User: The target is a general stress protein from Deinococcus, an FMN-binding split barrel domain-containing protein, possibly just one domain of it. Its sequence: MSKTLKDLARDMRGIDLCLFATHTAYGHIAQRPMSNNGEVEYDGNSYFFTWKDSRTVHDIEKDAKVSLGFQGKGGLFVAVEGHATVTEHRPTMQPHWTPDLDQWFEQGLETPGICMIRVEATRIAYWQKGDEGEIKP

Model: Members of this fold family often bind flavin cofactors. The site considered here mixes greasy and charged surface. Strands supply L17, C18, L19, A30, Q31, R32, P33, M34, S35, W51 and Q71; helices supply R55, T56, D100, Q103 and W104; loops add S54 and E106.

User: The binder is an 80-residue helical miniprotein. The starting design: SRAQLRRVVRSMLGFLRFYSEVDDEEDYQFFLNQREAYARRKGMDVVLEAIAEARKEPSSRESARRLRALLERELARLEQ

Computed backbone of the complex, before any changes:
């Protein structure tokens, strides 16, 4: 049975980390874990807080095509092809802030160098115990 | 506080699960530097000591595995 986006969003609840892949300046692909808000219903957008001087942000500024990998319960794997944008605009960042981020960003949204990455999915592939498919949101 | 330390250690362990399997010196060092700076500001000496020990390893993967082991022991102690 193929999954709708609503089905997938339900299965993605509770996934707190994902792998975030970028194109490096020297022609490789790099990945690192990034915090995901598993408390919200996935709607094809993912939001990550980080620092402007990170390699992740520098890579995105050169090539905005990115990939996200999620691993869920029951053998679920989700691969997102996406387009990343970076913002420092406080009103845009505020709705996506979670209180646990205070431990890394001591001054909240006023922390020097803070930014937010939005990844908008263009294709979502999934696999779970022989079931597989894709969603073009 | 003890609760805050527990949350920091749990958060770090989540990231270290991935870094234990991948050699990526640049992103791992950025992760360590940010966590070290935070731990220093909050006086979390046990985290600082664990990071210092982990930095002795020759690769990011080995460093992450060492740090993971040290912090798993600390988490067990904090949850007693």
């Amino acid at each position: 049975m193929s999954k709708t986006l609503k089905d997938l969003a339900r299965d993605m609840r509770g996934i707190d980390l994902c792998l975030f892949a970028t194109h490096t300046a020297y022609g490789h692909i790099a990945q690192r874990p990034m915090s995901n808000n598993g408390e919200v219903e996935y709607d094809g957008n993912s939001y990550f807080f980080t620092w402007k001087d990170s390699r992740t942000v520098h890579d995105i500024e050169k090539d905005a095509k990115v990939s996200l990998g999620f691993q869920g319960k029951g053998g679920l794997f989700v691969a997102v092809e996406g387009h990343a944008t970076v913002t420092e605009h406080r009103p845009t960042m505020q709705p996506h802030w979670t209180p646990d981020l205070d431990q890394w960003f001591e001054q909240g949204l006023e922390t020097p160098g803070i930014c937010m990455i939005r990844v908008e999915a263009t294709r979502i592939a999934y696999w779970q115990k022989g079931d597989e498919g894709e969603i073009k949101p | 506080s003890r609760a805050q330390l527990r949350r920091v250690v749990r958060s770090m362990l989540g990231f270290l699960r991935f870094y234990s399997e991948v050699d990526d010196e640049e992103d791992y060092q950025f992760f360590l530097n940010q966590r070290e700076a935070y731990a220093r500001r909050k006086g979390m000496d046990v985290v600082l000591e664990a990071i210092a020990e982990a930095r002795k390893e020759p690769s990011s993967r080995e460093s992450a595995r060492r740090l993971r082991a040290l912090l798993e022991r600390e988490l067990a102690r904090l949850e007693q």

Model: Its helix 1 lays F15, F18 and Y19 near target L17, L19 and P33. Helix 2 brings acids to R32 and R55, F30 and Q34 to W51, and R35, Y38 and R41 to the stretch from Q103 to E106. Both the structures and the binding changes discussed here come from computational models; none of it has been observed in an experiment.

User: The first mutant carries E26M and Y38L, both on helix 2. E26 packs on target R55 and forms a salt bridge with it, while Y38 packs on Q103 and W104. We are deciding which designs to keep, so should this one bind worse than the incumbent?

Model: Yes, far worse by prediction, so the starting design remains the incumbent. The model finds no reliable placement for either new side chain. Methionine has no charge to offer R55, and leucine lacks tyrosine's ring beside W104; either loss could matter, and the pair can't be separated.

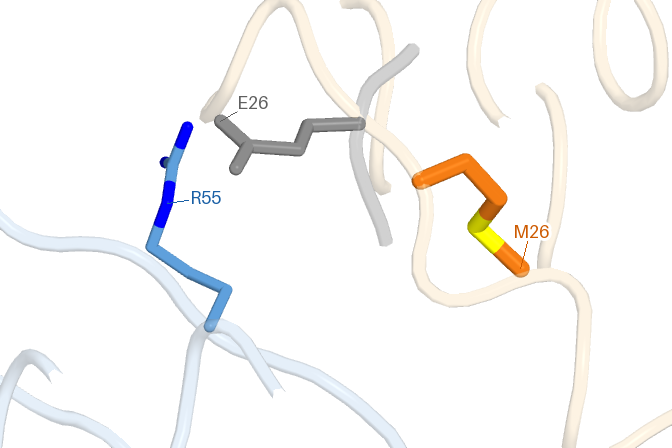
Close-up of the E26M swap, with the old side chain in gray, the new one in orange and target residue R55 in blue. Only one of the repeated predictions is pictured each time, with dashes for its possible hydrogen bonds; a bond that most other predictions lack is treated as absent in the text.

User: Next, F18M on helix 1 with D27E on helix 2. F18 packs on L19 and P33; D27 packs on R32 and has salt bridges with R32 and R55. What happens to binding?

Model: It likely goes down, and by a lot. Neither swap is kept. The new side chains have no dependable pose, so their contacts can't be read. Glutamate keeps the charge but is longer than aspartate, so a poorer fit between the two arginines is possible. F18M may equally be at fault.

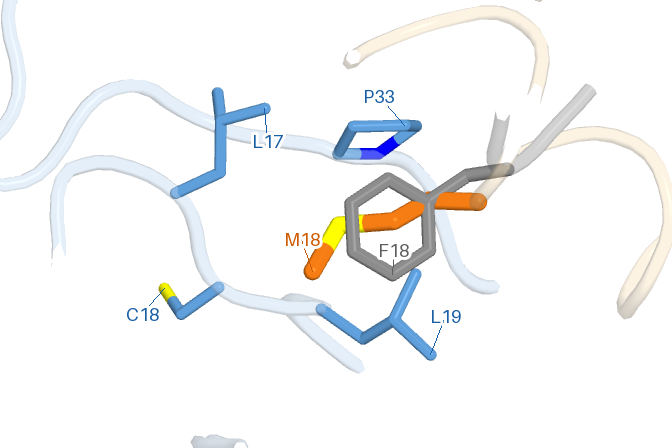
Close-up of the F18M swap beside target residues L17, C18, L19 and P33.

User: Now a single swap, E21Q, near the end of helix 1. E21 has no steady contact with the target. Summarise the binding consequence.

Model: Enhanced binding is predicted, a plain gain, and E21Q becomes part of the incumbent. Q21 doesn't touch the target steadily either. Elsewhere, S11 gains an H-bond to Q103, and F15 and F31 now pack on W104, while Y38 lets go of W104. Those shifts accompany the gain, but the contacts don't show how position 21 would cause them.

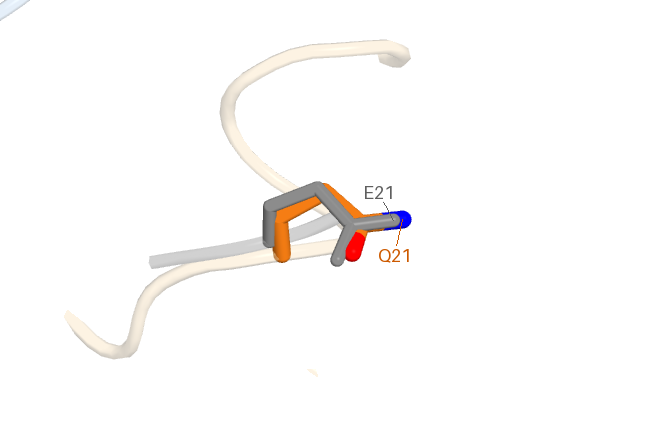
Close-up of the E21Q swap, where no target residue is close enough to be drawn.

User: Y19F comes next, also alone. Y19 sits on helix 1 and packs on P33. Pick the right word for the predicted binding: stronger or weaker?

Model: Weaker, so tyrosine stays. F19 still packs on P33, so the listed contact survives. The swap removes only a hydroxyl, which suggests that this polar group is useful at the edge of the site, though no listed contact shows what it does.

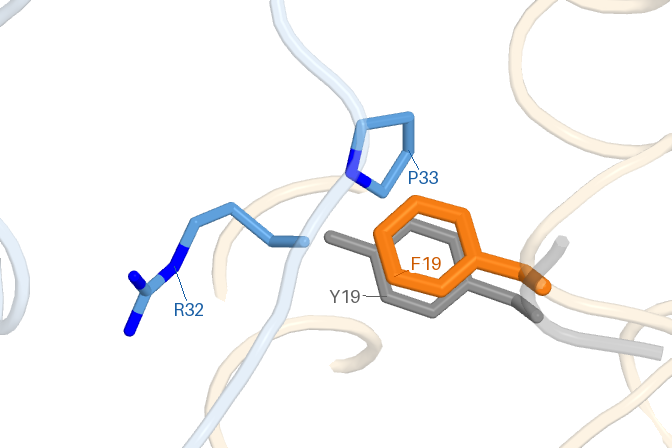
Close-up of the Y19F swap beside target residues R32 and P33.

User: The same position again, this time Y19W, together with F31S on helix 2. Y19 packs on P33, and F31 packs on W104. Would this mutant bind better or worse than the incumbent?

Model: Much worse than the incumbent, according to the model, and both swaps are dropped. No trustworthy pose emerges for W19 or S31. Serine is small and polar, so it can't replace phenylalanine's aromatic surface against W104. Tryptophan's extra bulk may also be unwelcome, and the two effects are not isolated.

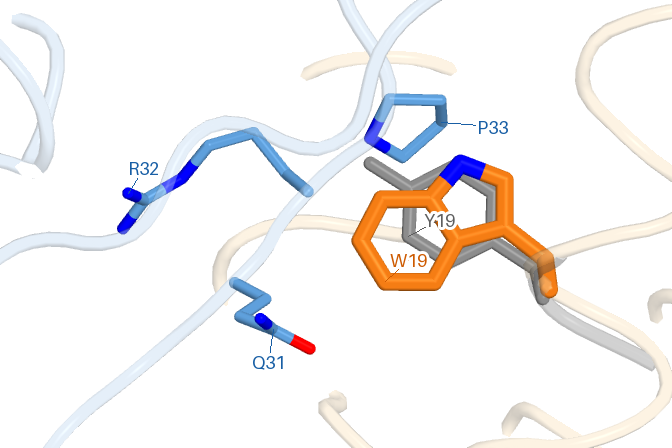
Close-up of the Y19W swap beside target residues Q31, R32 and P33.

User: Consider F30I and K42L, both on helix 2. F30 packs on W51 and S54; K42 makes a salt bridge with E106. Should this mutant bind the target worse than the incumbent?

Model: Yes, the prediction is a large drop, and the incumbent is unchanged. The model can't place either new side chain with confidence. Leucine certainly can't pair with the negative charge of E106, which may be part of the cost, but the share due to F30I is unknown.

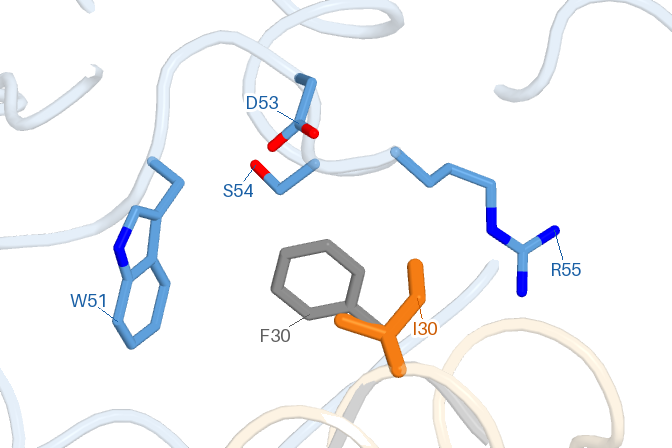
Close-up of the F30I swap, laid onto the earlier design's pose, beside target residues W51, D53, S54 and R55.

User: What happens to binding with R35T and R41L? On helix 2, R35 packs on W104 and its side chain H-bonds to the backbone of Q103. R41 packs on E106 and forms a salt bridge with it.

Model: It likely falls sharply, so both arginines stay. The modelled pose is too uncertain to assign contacts to T35 or L41. Threonine is much shorter than arginine, and leucine carries no charge for E106. Either could explain the loss.

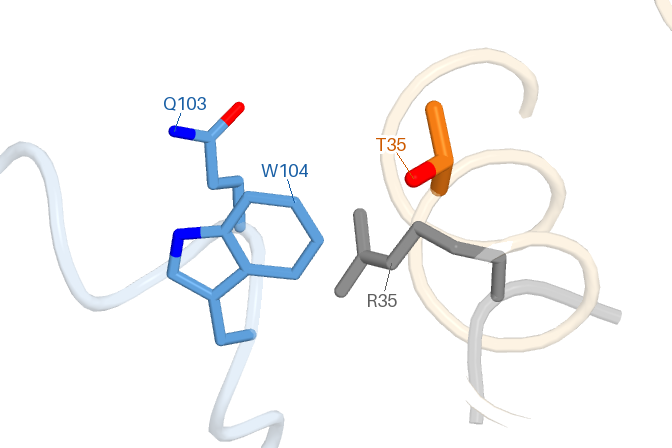
Close-up of the R35T swap beside target residues Q103 and W104.

User: Then F30V and F31I, neighbours on helix 2. F30 packs on W51 and S54, F31 on W104. Summarise the binding consequence.

Model: Strongly reduced binding is expected, and neither swap is carried forward. Again there is no pose to rely on. Both swaps replace an aromatic ring with a smaller aliphatic group, so lost surface against the two tryptophans is a reasonable guess, without saying which position matters more.

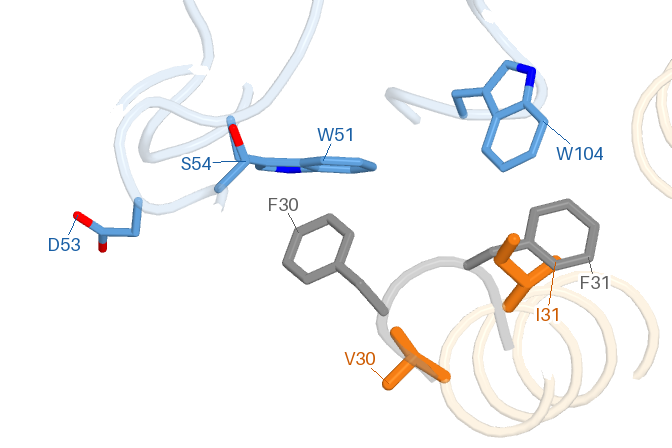
Close-up of the F30V and F31I swaps beside target residues W51, D53, S54 and W104.

User: F15V on helix 1 pairs with E26Y on helix 2. F15 packs on L17, P33 and W104; E26 packs on R55 and forms a salt bridge with it. Stronger or weaker?

Model: Neither; the two are predicted to be about equal, and the incumbent is kept. V15 still packs on P33 and W104 but loses L17. Y26 still packs on R55 without the salt bridge. S11 now packs on W104, Q34 H-bonds to W51, and R35's side chain H-bonds to the backbone of W104; F31 loses W104 and K42 loses its salt bridge with E106. The gains and losses may roughly cancel.

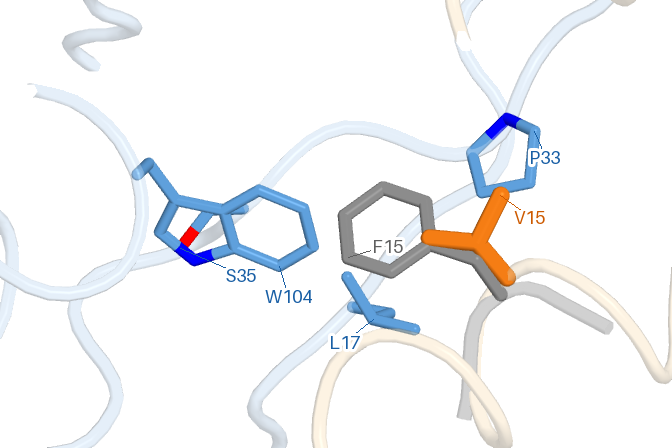
Close-up of the F15V swap beside target residues L17, P33, S35 and W104.

User: D27W and R35I, both on helix 2. D27 packs on R32 and has salt bridges with R32 and R55; R35 packs on W104 and H-bonds to the backbone of Q103. Would this mutant bind better or worse?

Model: Far worse than the incumbent, in the model's estimate, and nothing is carried over. Neither new residue has a settled pose. Tryptophan removes the negative charge facing two arginines, and isoleucine can't form R35's side-chain H-bond. Both are plausible costs that this pairing leaves tangled.

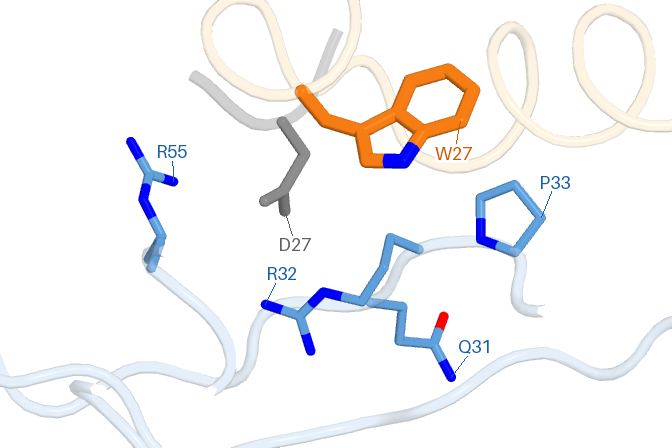
Close-up of the D27W swap beside target residues Q31, R32, P33 and R55.

User: F30Y with K42Y, on helix 2. F30 packs on W51 and S54, and K42 forms a salt bridge with E106. Should we expect this one to bind worse than the incumbent?

Model: Yes, far worse, if the prediction holds, and the incumbent stands. The contacts of Y30 and Y42 can't be read with any confidence. Y30 keeps an aromatic ring, so loss of aromaticity can't be the explanation at that position. At 42, tyrosine gives up the positive charge that faced E106, which may contribute.

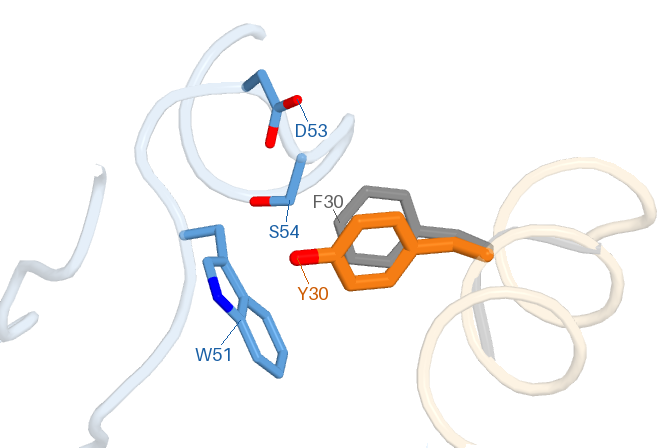
Close-up of the F30Y swap, laid onto the earlier design's pose, beside target residues W51, D53 and S54.

User: R35M and Y38F, on helix 2. R35 packs on W104 and H-bonds to the backbone of Q103; Y38 packs on Q103. What happens to binding?

Model: It likely stays put, so the swaps are not adopted. M35 keeps its packing on W104 but not the H-bond, while F38 packs on both Q103 and W104. S11 trades its H-bond to Q103 for packing on W104, and F15 and F31 lose W104. Methionine is long and greasy enough to cover the tryptophan, which may offset the lost H-bond.

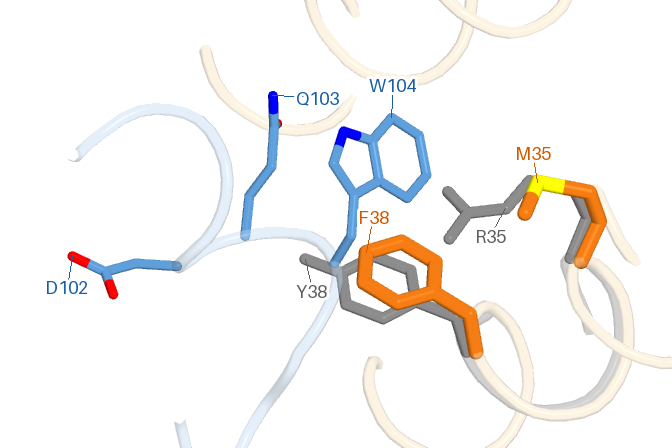
Close-up of the Y38F and R35M swaps beside target residues D102, Q103 and W104.

User: F15H on helix 1 and R35Q on helix 2. F15 packs on L17, P33 and W104; R35 packs on W104 and H-bonds to the backbone of Q103. Summarise the consequence.

Model: Greatly reduced binding is predicted, and both original residues remain. The model gives no firm position for H15 or Q35. Histidine is more polar than phenylalanine, a likely handicap beside L17 and P33, though R35Q may share the blame.

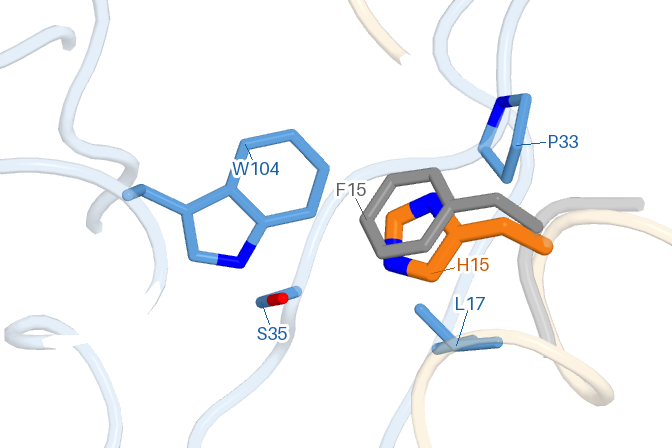
Close-up of the F15H swap beside target residues L17, P33, S35 and W104.

User: F18L on helix 1 and F30E on helix 2. In the incumbent, F18 packs on L19, Q31, R32 and P33, and F30 packs on W51 and S54. Stronger or weaker?

Model: Stronger, by a plain margin in the prediction, and both swaps enter the incumbent. L18 packs on L17, L19 and P33, and E30's side chain H-bonds to the backbone of R55. V22 also gains packing on L19, while S11 loses its H-bond to Q103 and R41 its packing on E106. Leucine stays greasy against greasy neighbours, and an acid near R55 is sensible chemistry, but the credit can't be divided.

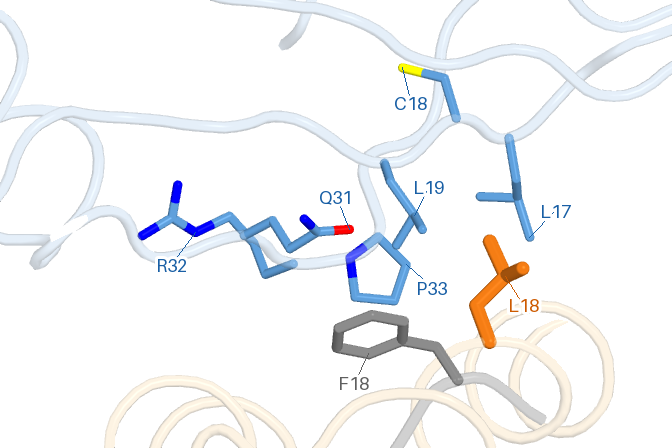
Close-up of the F18L swap beside target residues L17, C18, L19, Q31, R32 and P33.

User: Y19F returns, now with Y38F. Y19 on helix 1 packs on R32 and P33; Y38 on helix 2 packs on Q103 and E106. Would this mutant bind better or worse?

Model: Far worse than the incumbent, by prediction, so both tyrosines stay. F19 keeps R32 and P33. F38 keeps Q103 and swaps E106 for W104. R41 regains packing on E106, but K42 loses its salt bridge there. Two hydroxyls are gone, which may hurt, yet the contacts don't account for so large a drop.

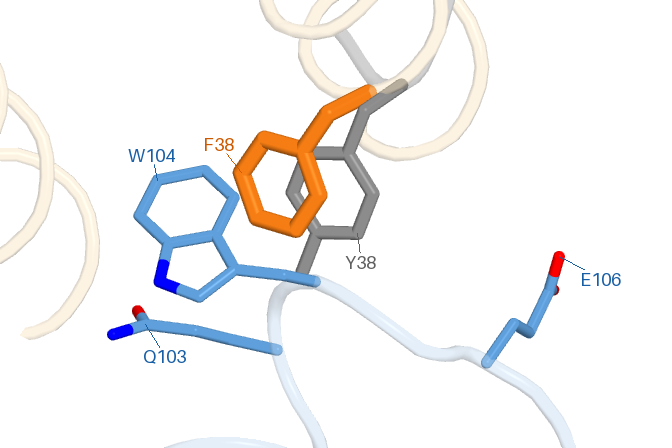
Close-up of the Y38F swap beside target residues Q103, W104 and E106.

User: V22I and D24G, both in the loop between the helices. V22 packs on L19, and D24 forms a salt bridge with R55. Should this mutant bind worse than the incumbent?

Model: No, it should bind better, a plain predicted gain, and both swaps are carried forward. I22 packs on L19 and also Q31, while G24 has no steady contact. The larger greasy side chain may cover more surface. Losing D24's charge seems affordable, perhaps because E26 and D27 still pair with R55, but neither swap is tested alone.

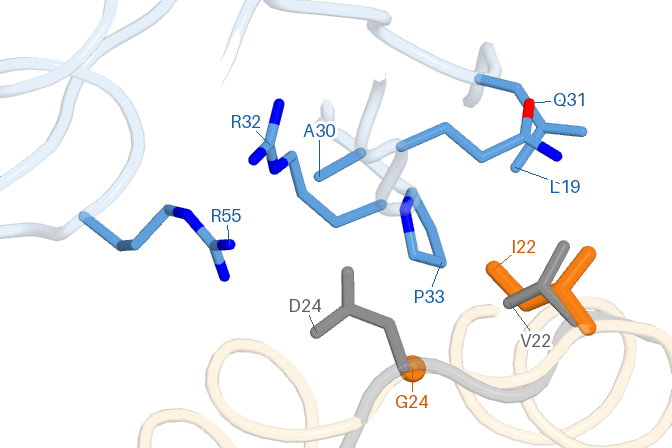
Close-up of the V22I and D24G swaps beside target residues L19, A30, Q31, R32, P33 and R55.

User: Q34I alone, on helix 2. Q34 packs on W51. What happens to binding?

Model: It likely goes down steeply, and glutamine is retained. I34 has no pose worth interpreting. With only one swap, the loss belongs to this position: isoleucine is greasy but lacks glutamine's polar amide, which suggests that polarity is useful beside W51.

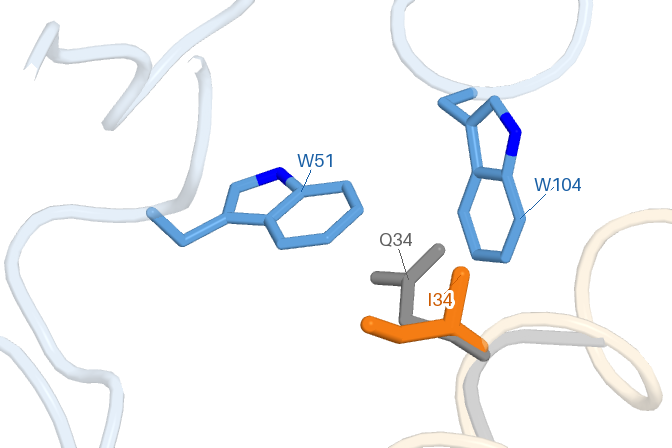
Close-up of the Q34I swap, laid onto the earlier design's pose, beside target residues W51 and W104.

User: R7L on helix 1 with D27N on helix 2. R7 makes only slight contact with D100 and Q103; D27 packs on R32 and has salt bridges with R32 and R55. Summarise the consequence.

Model: Reduced binding is predicted, a plain loss, and neither swap is kept. L7 has no steady contact. N27 packs on R32 and R55 and H-bonds to R32, but both salt bridges are gone. Asparagine is close to aspartate in size but neutral, so the missing charge is a likely cause, with R7L a possible contributor. Y38 gains W104, while F15 and F31 lose it and R35 loses its H-bond to the backbone of Q103.

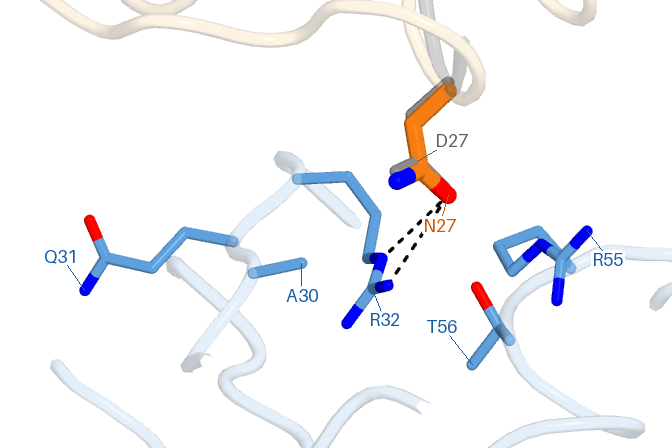
Close-up of the D27N swap beside target residues A30, Q31, R32, R55 and T56.

User: Which design is best overall, then?

Model: The incumbent that took in V22I and D24G. It differs from the start by F18L, E21Q, V22I, D24G and F30E, and is predicted to bind far better than the start. Its sequence: SRAQLRRVVRSMLGFLRLYSQIDGEEDYQEFLNQREAYARRKGMDVVLEAIAEARKEPSSRESARRLRALLERELARLEQ

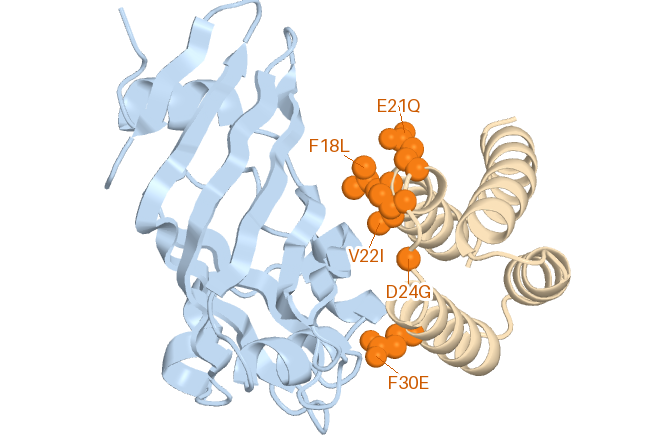
The whole final complex, with the target in pale blue, the binder in pale orange and the side chains that differ from the start as orange spheres.

User: So what does this target want from a binder?

Model: The predictions favor a greasy patch on helix 1 and the loop, facing L17, L19 and P33. F15, L18 and I22 fill it. Valine at 15 is tolerated in one pairing, while histidine appears in a failed one. Y19 should stay tyrosine: phenylalanine alone is predicted to weaken binding.

User: And around the arginines, R32 and R55?

Model: Acids. D27 pairs with both, and every variant tried there ranks lower, though always alongside another swap. E26 pairs with R55, yet tyrosine is tolerated there in one pairing. At 30, glutamate appears in an improved pair, while isoleucine, valine and tyrosine appear only in failed ones. D24's acid looks dispensable when V22I comes with it.

User: The tryptophans and E106?

Model: Keep Q34 beside W51; isoleucine there is a clear predicted loss. Near W104, favor F31 and a long side chain at 35: arginine, or perhaps methionine, rather than threonine, isoleucine or glutamine. Y38 is the safer choice, since phenylalanine is neutral in one pairing and part of a large loss in another. For E106, keep the positive charges of R41 and K42; the neutral replacements tried all sit in failed pairs.

User: What remains unexplained?

Model: E21Q. It improves the prediction on its own without touching the target, so residues outside the contact surface deserve testing too. Most other swaps came in pairs, so single swaps would show which of these preferences hold.